Q: The target is an NlpE N-terminal domain-containing protein from Spirosomataceae, and the binder is a nanobody.

Target sequence: MVFALHTVGNMKETILIYVSILIAGGSLSGCSDVDPERAAVIIQRDYTMCGACGGWFVQIDSVQYRADVAAPYNKEFTPVWIRFKKDESDGLKVWGRWINITSIRNRE

Starting nanobody: QLQLVESGGGLVQAGGSLRLSCTASGSTLLMGWFRQGPGKEREFVAVIDVSDGITYYVDSVKGRFTISRDNAKNTLYLQMNSLKSEDTAVYYCAAVSVTSPRDDYWGKGTRVTVSS

Here is the predicted structure of the unmutated complex.
């Protein structure tokens, strides 16, 4: 169970750019900057009402992130392959461990 | 269960400085400071991401407050300079635990009073 914080605030951005280069054995020359897919599990919806809360918990390795998850993937304990970027646009997004999912598909 | 213990609050004159400390009993993913002024809701102040050391601040404290962490002591700091009466609040240390990453943990708070 997650206790939510009722916090409102704005932060000046601190820029950290995730730069990942993946070279597959094939020819993906037009996609050389695309991050590889990560194994993840859509865990459960966070109904907590606070500025850093909400969305769905998404497990990637040992860390649970938050994301908006669209149908049909918005189901509890759904294994997926995802690509994502951390949302570092303000401190509440960082505190909430928010990510922006850029691609998603089922994983068995 | 992660425990957080704050210290360093007190009474200070406007324009003065204080340093708050918070010691965590276990490993954390994020640590931060929130504050609650009289009759107000608790608000975000600053956060540090333990993995990469990147920090974020609410605009009203940027340039005056510095969040930092001593990894070896598992201790979070908030250096507060150029204090204003508006900074009067109970300051809470908060953390996200490595072992329970869906839970937020809170200290009991330490009181900061800024006199004009």
């Amino acid at each position: 169970m997650v206790f939510a914080l009722h916090t409102v605030g704005n932060m000046k951005e601190t820029i950290l750019i995730y730069v990942s280069i993946l070279i597959a054995g094939g020819s993906l020359s037009g996609c050389s900057d695309v991050d590889p897919e990560r194994a993840a599990v859509i865990i459960q919806r966070d109904y907590t009402m606070c500025g850093a809360c909400g969305g769905w918990f998404v497990q990637i390795d040992s860390v649970q992130y938050r994301a908006d998850v669209a149908a049909p993937y918005n189901k509890e304990f759904t294994p997926v392959w995802i690509r994502f970027k951390k949302d570092e646009s303000d401190g509440l997004k960082v505190w909430g461990r928010w990510i922006n999912i850029t691609s998603i598909r089922n994983r068995e | 269960q992660l425990q957080l213990v704050e210290s360093g609050g007190g009474l200070v004159q406007a324009g003065g400085s204080l340093r708050l400390s918070c010691t965590a009993s276990g490993s954390t993913l994020l640590m931060g400071w929130f504050r609650q002024g009289p009759g107000k809701e608790r608000e975000f102040v600053a956060v540090i991401d333990v993995s990469d050391g990147i920090t974020y601040y609410v605009d009203s404290v940027k340039g005056r407050f510095t969040i930092s962490r001593d990894n070896a002591k598992n201790t979070l700091y908030l250096q507060m300079n150029s204090l204003k009466s508006e900074d009067t609040a109970v300051y809470y240390c908060a953390a996200v635990s490595v072992t329970s990453p869906r839970d937020d943990y809170w200290g009991k708070g330490t009181r900061v009073t800024v006199s004009s």

Where is the site?

A: It centers on a target helix bearing Gly91, Leu92, Val94 and Trp95, flanked by Glu88 and Arg97 in loops. The target's strands add Gln44, Phe57, Val63, Gln64 and Arg66. Both the structures and the effects of each replacement are computed, not measured. Numbering runs sequentially along each chain, without an antibody scheme.

Q: We begin with the binder's Leu29 to Asp and Val96 to Lys. Leu29 has no steady contact, and Val96 rests against target Trp95. What's the pair likely to do to binding?

A: Likely enhance it. Asp29 forms a salt bridge with target Arg97. Lys96 still lies against Trp95 and hydrogen-bonds to its backbone, despite the target's positive Arg66 nearby. Either replacement could be helping, and the pose also shifts. This becomes the template, the best design so far, on which new replacements are made.

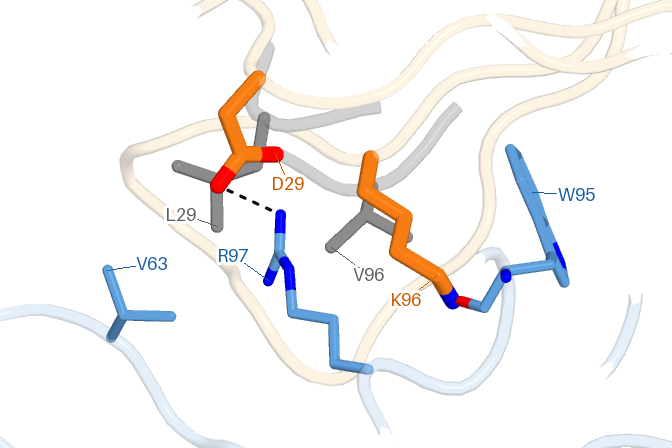
Val96 to Lys and Leu29 to Asp, with old side chains gray, new ones orange, and target Val63, Trp95 and Arg97 blue. Throughout, dashed lines are the polar contacts of just the one model drawn; the text follows the consensus of the predictions, so the two can differ.

Q: I need a binder at least as good as the template. Ile54 only grazes target Glu88. Does Ile54 to Lys clear that bar?

A: Yes, and it's predicted to surpass it. Lys54 makes a salt bridge with Glu88, probably gaining an attraction that a hydrocarbon side chain cannot offer. Lys54 joins the template.

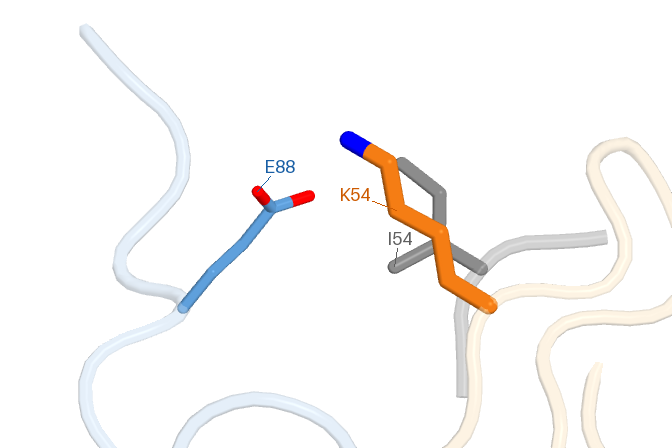
Ile54 to Lys, with target Glu88.

Q: Thr99 has no lasting contact with the target. Is binding better after Thr99 to Asp, or not?

A: Not better; about unchanged in the prediction. Asp99 finds no partner either, which presumably makes its charge unimportant. The template keeps Thr99.

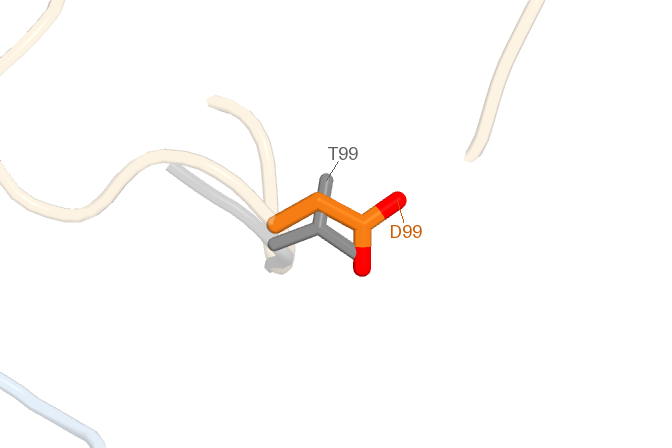
Thr99 to Asp, with no target residue close enough to draw.

Q: Asp29 pairs with target Arg97, and the binder's Pro101 hydrogen-bonds to that residue through its backbone. What are Asp29 to Glu and Pro101 to Gln likely to do together?

A: Likely nothing. Both interactions survive, suggesting that either acid can reach Arg97. Gln101 also meets target Val63 and bonds to the backbone of target Gln64, without evident net benefit. The template stands.

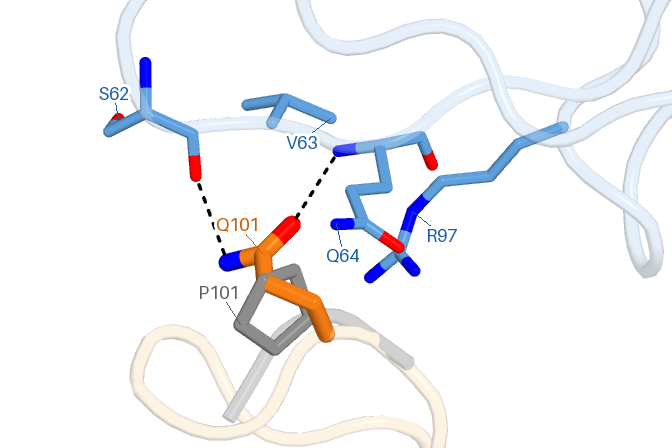
Pro101 to Gln, with target Ser62, Val63, Gln64 and Arg97.

Q: Lys96 lies against target Trp95 and Arg97 and bonds to the Trp95 backbone. Is the Lys96 to Ser variant at least as good as the template?

A: No, its predicted binding falls short. Ser96 touches Trp95 and hydrogen-bonds to Arg97, but the backbone bond goes, as does the binder's Asp29 salt bridge. Lysine's reach may be worth the cost of sitting near positive charges.

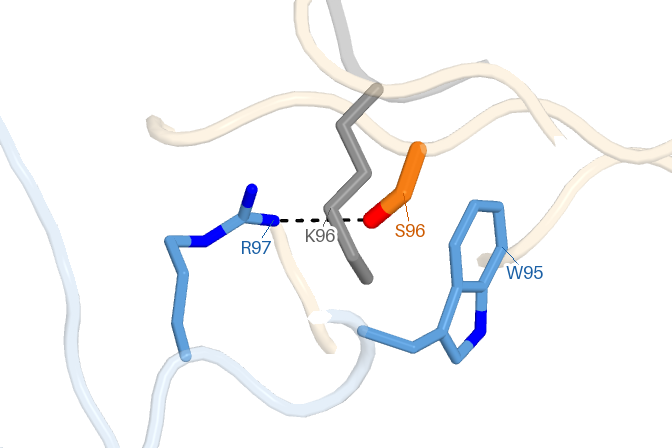
Lys96 to Ser, with target Trp95 and Arg97.

Q: Starting from that same lysine and its contacts, is binding better after Lys96 to Thr?

A: No, it's predicted to be worse. Thr96 stays against target Trp95 without bonding to its backbone, and binder Pro101 loses its bond to target Arg97. Again a short side chain seems a poor substitute, so Lys96 stays.

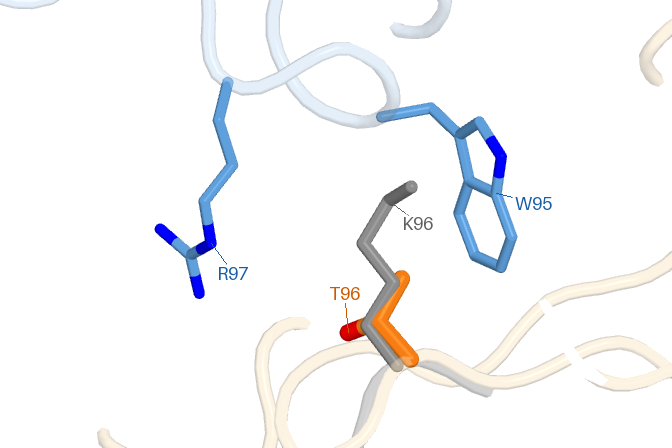
Lys96 to Thr, with target Trp95 and Arg97.

Q: The binder's Val47 covers target Gly91, Val94 and Trp95, while its Arg102 hydrogen-bonds to target Gln44 and Gln64 and leans on target Phe57. What should Val47 to Leu with Arg102 to Leu do to binding?

A: Probably nothing. Leu47 covers the same helix residues, and Leu102 rests on Gln64 without the hydrogen bonds. Those bonds may be dispensable, unless the replacements offset each other. Neither is kept.

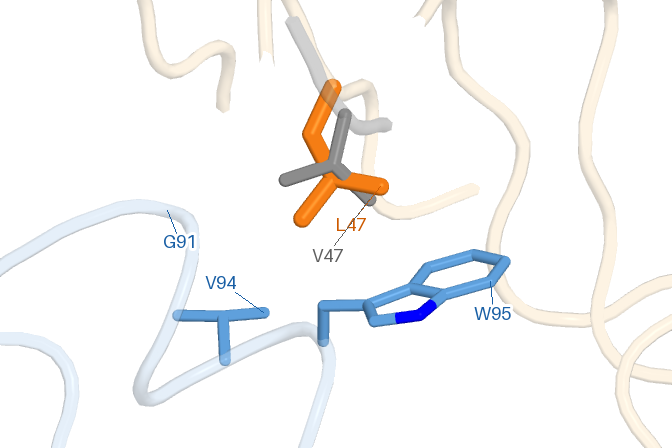
Val47 to Leu, with target Gly91, Val94 and Trp95.

Q: Pro101 contributes its backbone bond to target Arg97. Does the Pro101 to Phe variant measure up to the template?

A: Yes, it's predicted to roughly match it. Phe101 gives up that bond and settles against target Gln64, perhaps an even trade. The template is unchanged.

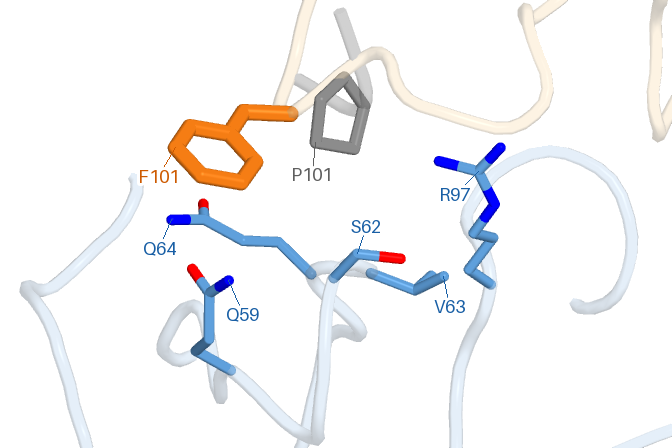
Pro101 to Phe, with target Gln59, Ser62, Val63, Gln64 and Arg97.

Q: This round combines Arg102 to Ile and Asp104 to Lys. The arginine contacts target Gln44, Phe57 and Gln64; the aspartate touches and hydrogen-bonds to target Trp95. Is binding better, or not?

A: Not. It's computed to be worse. Ile102 retains only Phe57, and Lys104 just brushes target Cys50, Cys53 and Trp95. Since an earlier round tolerates losing Arg102, a long residue at 104 is a plausible cause, though it isn't isolated. Both are dropped.

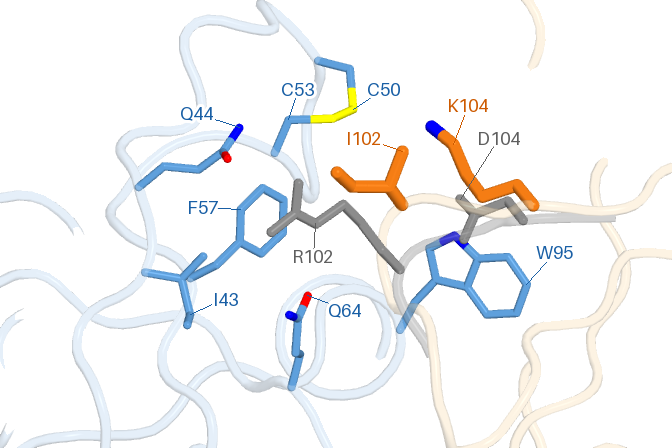
Arg102 to Ile and Asp104 to Lys, with target residues including Gln44, Phe57, Gln64 and Trp95.

Q: Tyr56 sits against target Glu88, Gly91 and Val94, and binder Asp104 still bonds to target Trp95. What's the likely effect of Tyr56 to His plus Asp104 to Glu?

A: Likely diminished binding, so the template holds. His56 keeps the same neighbors, while Glu104 hardly meets Trp95. The smaller ring may cover the helix less well, or the longer acid may fit poorly.

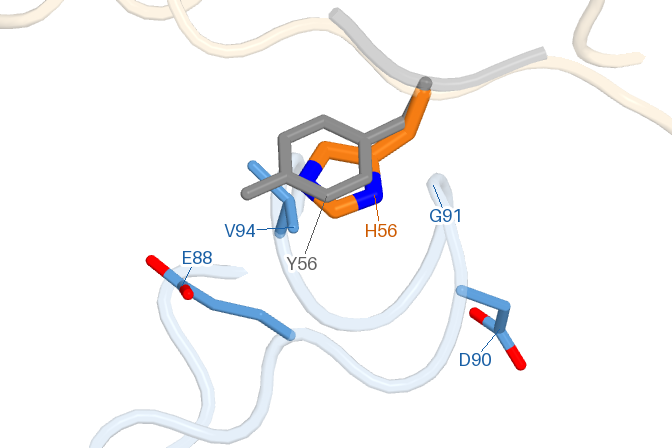
Tyr56 to His, with target Glu88, Asp90, Gly91 and Val94.

Q: Take Asp29 to Leu with Lys96 to Asp. At present the aspartate pairs with target Arg97, and the lysine contacts target Trp95 and Arg97. Does this variant clear the template's bar?

A: No, it's expected to fall short. Asp96 takes over the salt bridge and Leu29 scarcely reaches Arg97, but position 96 loses its hold on Trp95. Relocating the acid apparently cannot replace what Asp29 and Lys96 do together, and both remain.

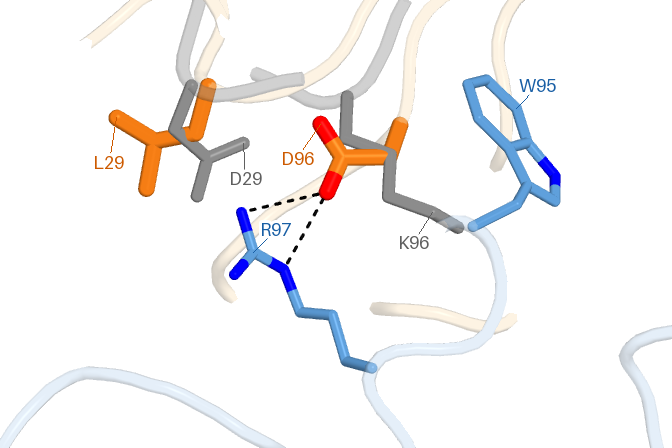
Lys96 to Asp and Asp29 to Leu, with target Trp95 and Arg97.

Q: Met31 just skims target Trp95, and binder Val47 sits on the target helix. Is binding better after Met31 to Ile and Val47 to Gly?

A: No, it's predicted to be far worse, and neither is kept. No reliable bound arrangement emerges, so there are no contacts to interpret. Glycine may leave a hollow against the helix, or branched Ile31 may disturb the nanobody's own packing.

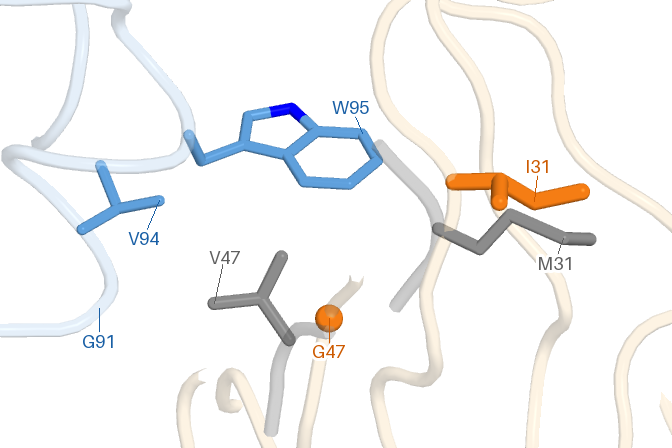
Val47 to Gly and Met31 to Ile, with target Gly91, Val94 and Trp95.

Q: What's Asp104 to Gly likely to do, given that the aspartate touches and hydrogen-bonds to target Trp95?

A: Likely enhance binding. Gly104 has no steady contact itself, but binder Leu30 now meets target Arg97, binder Ser97 bonds to that arginine through its backbone, and binder Val98 reaches target Val63. Some contacts lapse, including binder Val47 with Trp95. Removing the side chain may let the binder's loop settle more favorably. Gly104 enters the template.

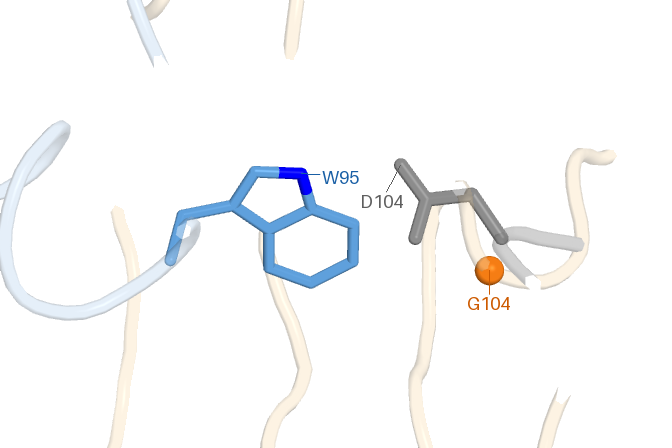
Asp104 to Gly, with target Trp95.

Q: Asp29 and Ser97 both hold target Arg97, by salt bridge and backbone bond respectively. Is Asp29 to Leu with Ser97 to Leu at least as good as this template?

A: No, it falls far short in the prediction. Leu29 lies against Arg97 and Leu97 only grazes it, with both polar interactions gone. Hydrophobic contact probably serves this charged group poorly, though the blame can't be divided. The template stays.

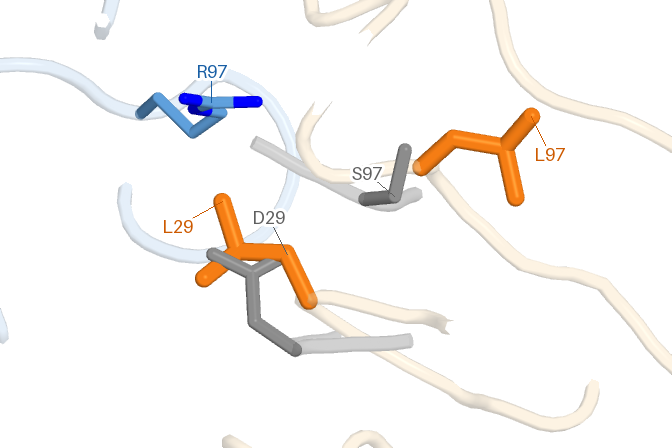
Asp29 to Leu and Ser97 to Leu, with target Arg97.

Q: Val98 rests on target Val63. Is binding better after Val98 to His, or not?

A: Not better; modelled binding is about the same. His98 keeps that contact, which seems to accept quite different side chains. Val98 is retained.

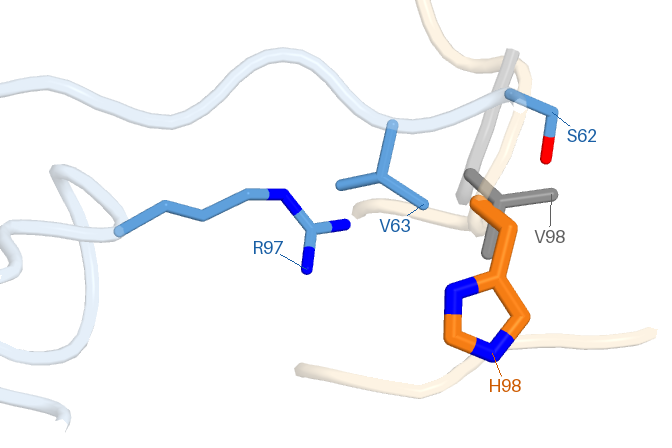
Val98 to His, with target Ser62, Val63 and Arg97.

Q: The binder's Ala95 makes only glancing contact with the target's Trp95. What's Ala95 to Asp likely to do to binding?

A: Likely diminish it. Asp95 is just as marginal a contact, and small rearrangements elsewhere don't clearly explain the loss. A charge without a partner may be costly here.

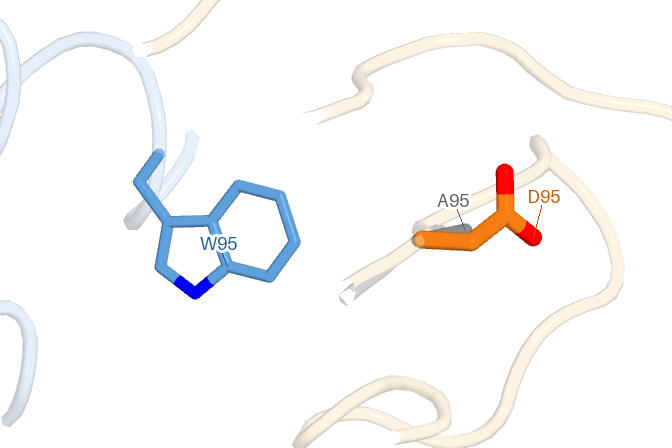
Ala95 to Asp, with target Trp95.

Q: Which design comes out best overall?

A: The template carrying Leu29 to Asp, Ile54 to Lys, Val96 to Lys and Asp104 to Gly. It's predicted to bind far better than the starting nanobody, with a confidently modelled interface.

Final sequence: QLQLVESGGGLVQAGGSLRLSCTASGSTDLMGWFRQGPGKEREFVAVIDVSDGKTYYVDSVKGRFTISRDNAKNTLYLQMNSLKSEDTAVYYCAAKSVTSPRDGYWGKGTRVTVSS

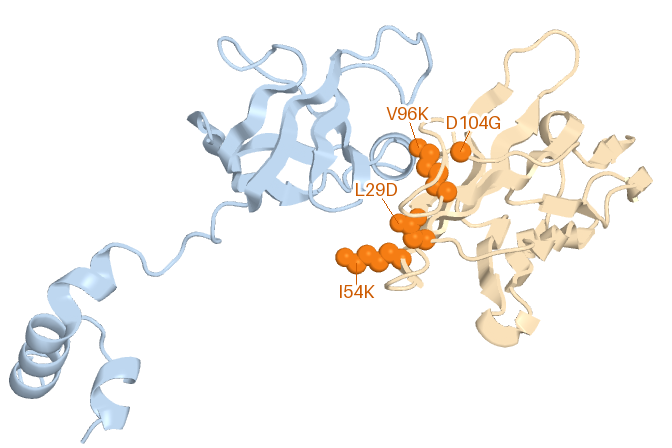
The whole final complex, with the target pale blue, the binder pale orange and side chains that differ from the start as orange spheres.

Q: So what does this target want from a binder?

A: The predictions favor a hydrophobic surface over its helix, with complementary charges alongside. The binder's Leu30, Phe34, Phe44, Val47, Tyr56 and Ala94 supply that surface, though most are never varied. An acid at binder position 29 suits target Arg97, and lysine at binder position 54 suits target Glu88.

In the binder's long loop, they favor Lys96, which reaches the backbone of target Trp95, and Gly104, which seems to help binder Ser97 and Val98 engage. Positions 98, 99 and 101 tolerate the replacements tried without gaining, and 102 appears to accept leucine.

They disfavor short side chains at binder position 96 and aspartate at 95. On the less certain evidence of paired replacements, they also argue against leucine at 29, especially with leucine at 97, long charged residues at 104, and glycine at 47 combined with isoleucine at 31.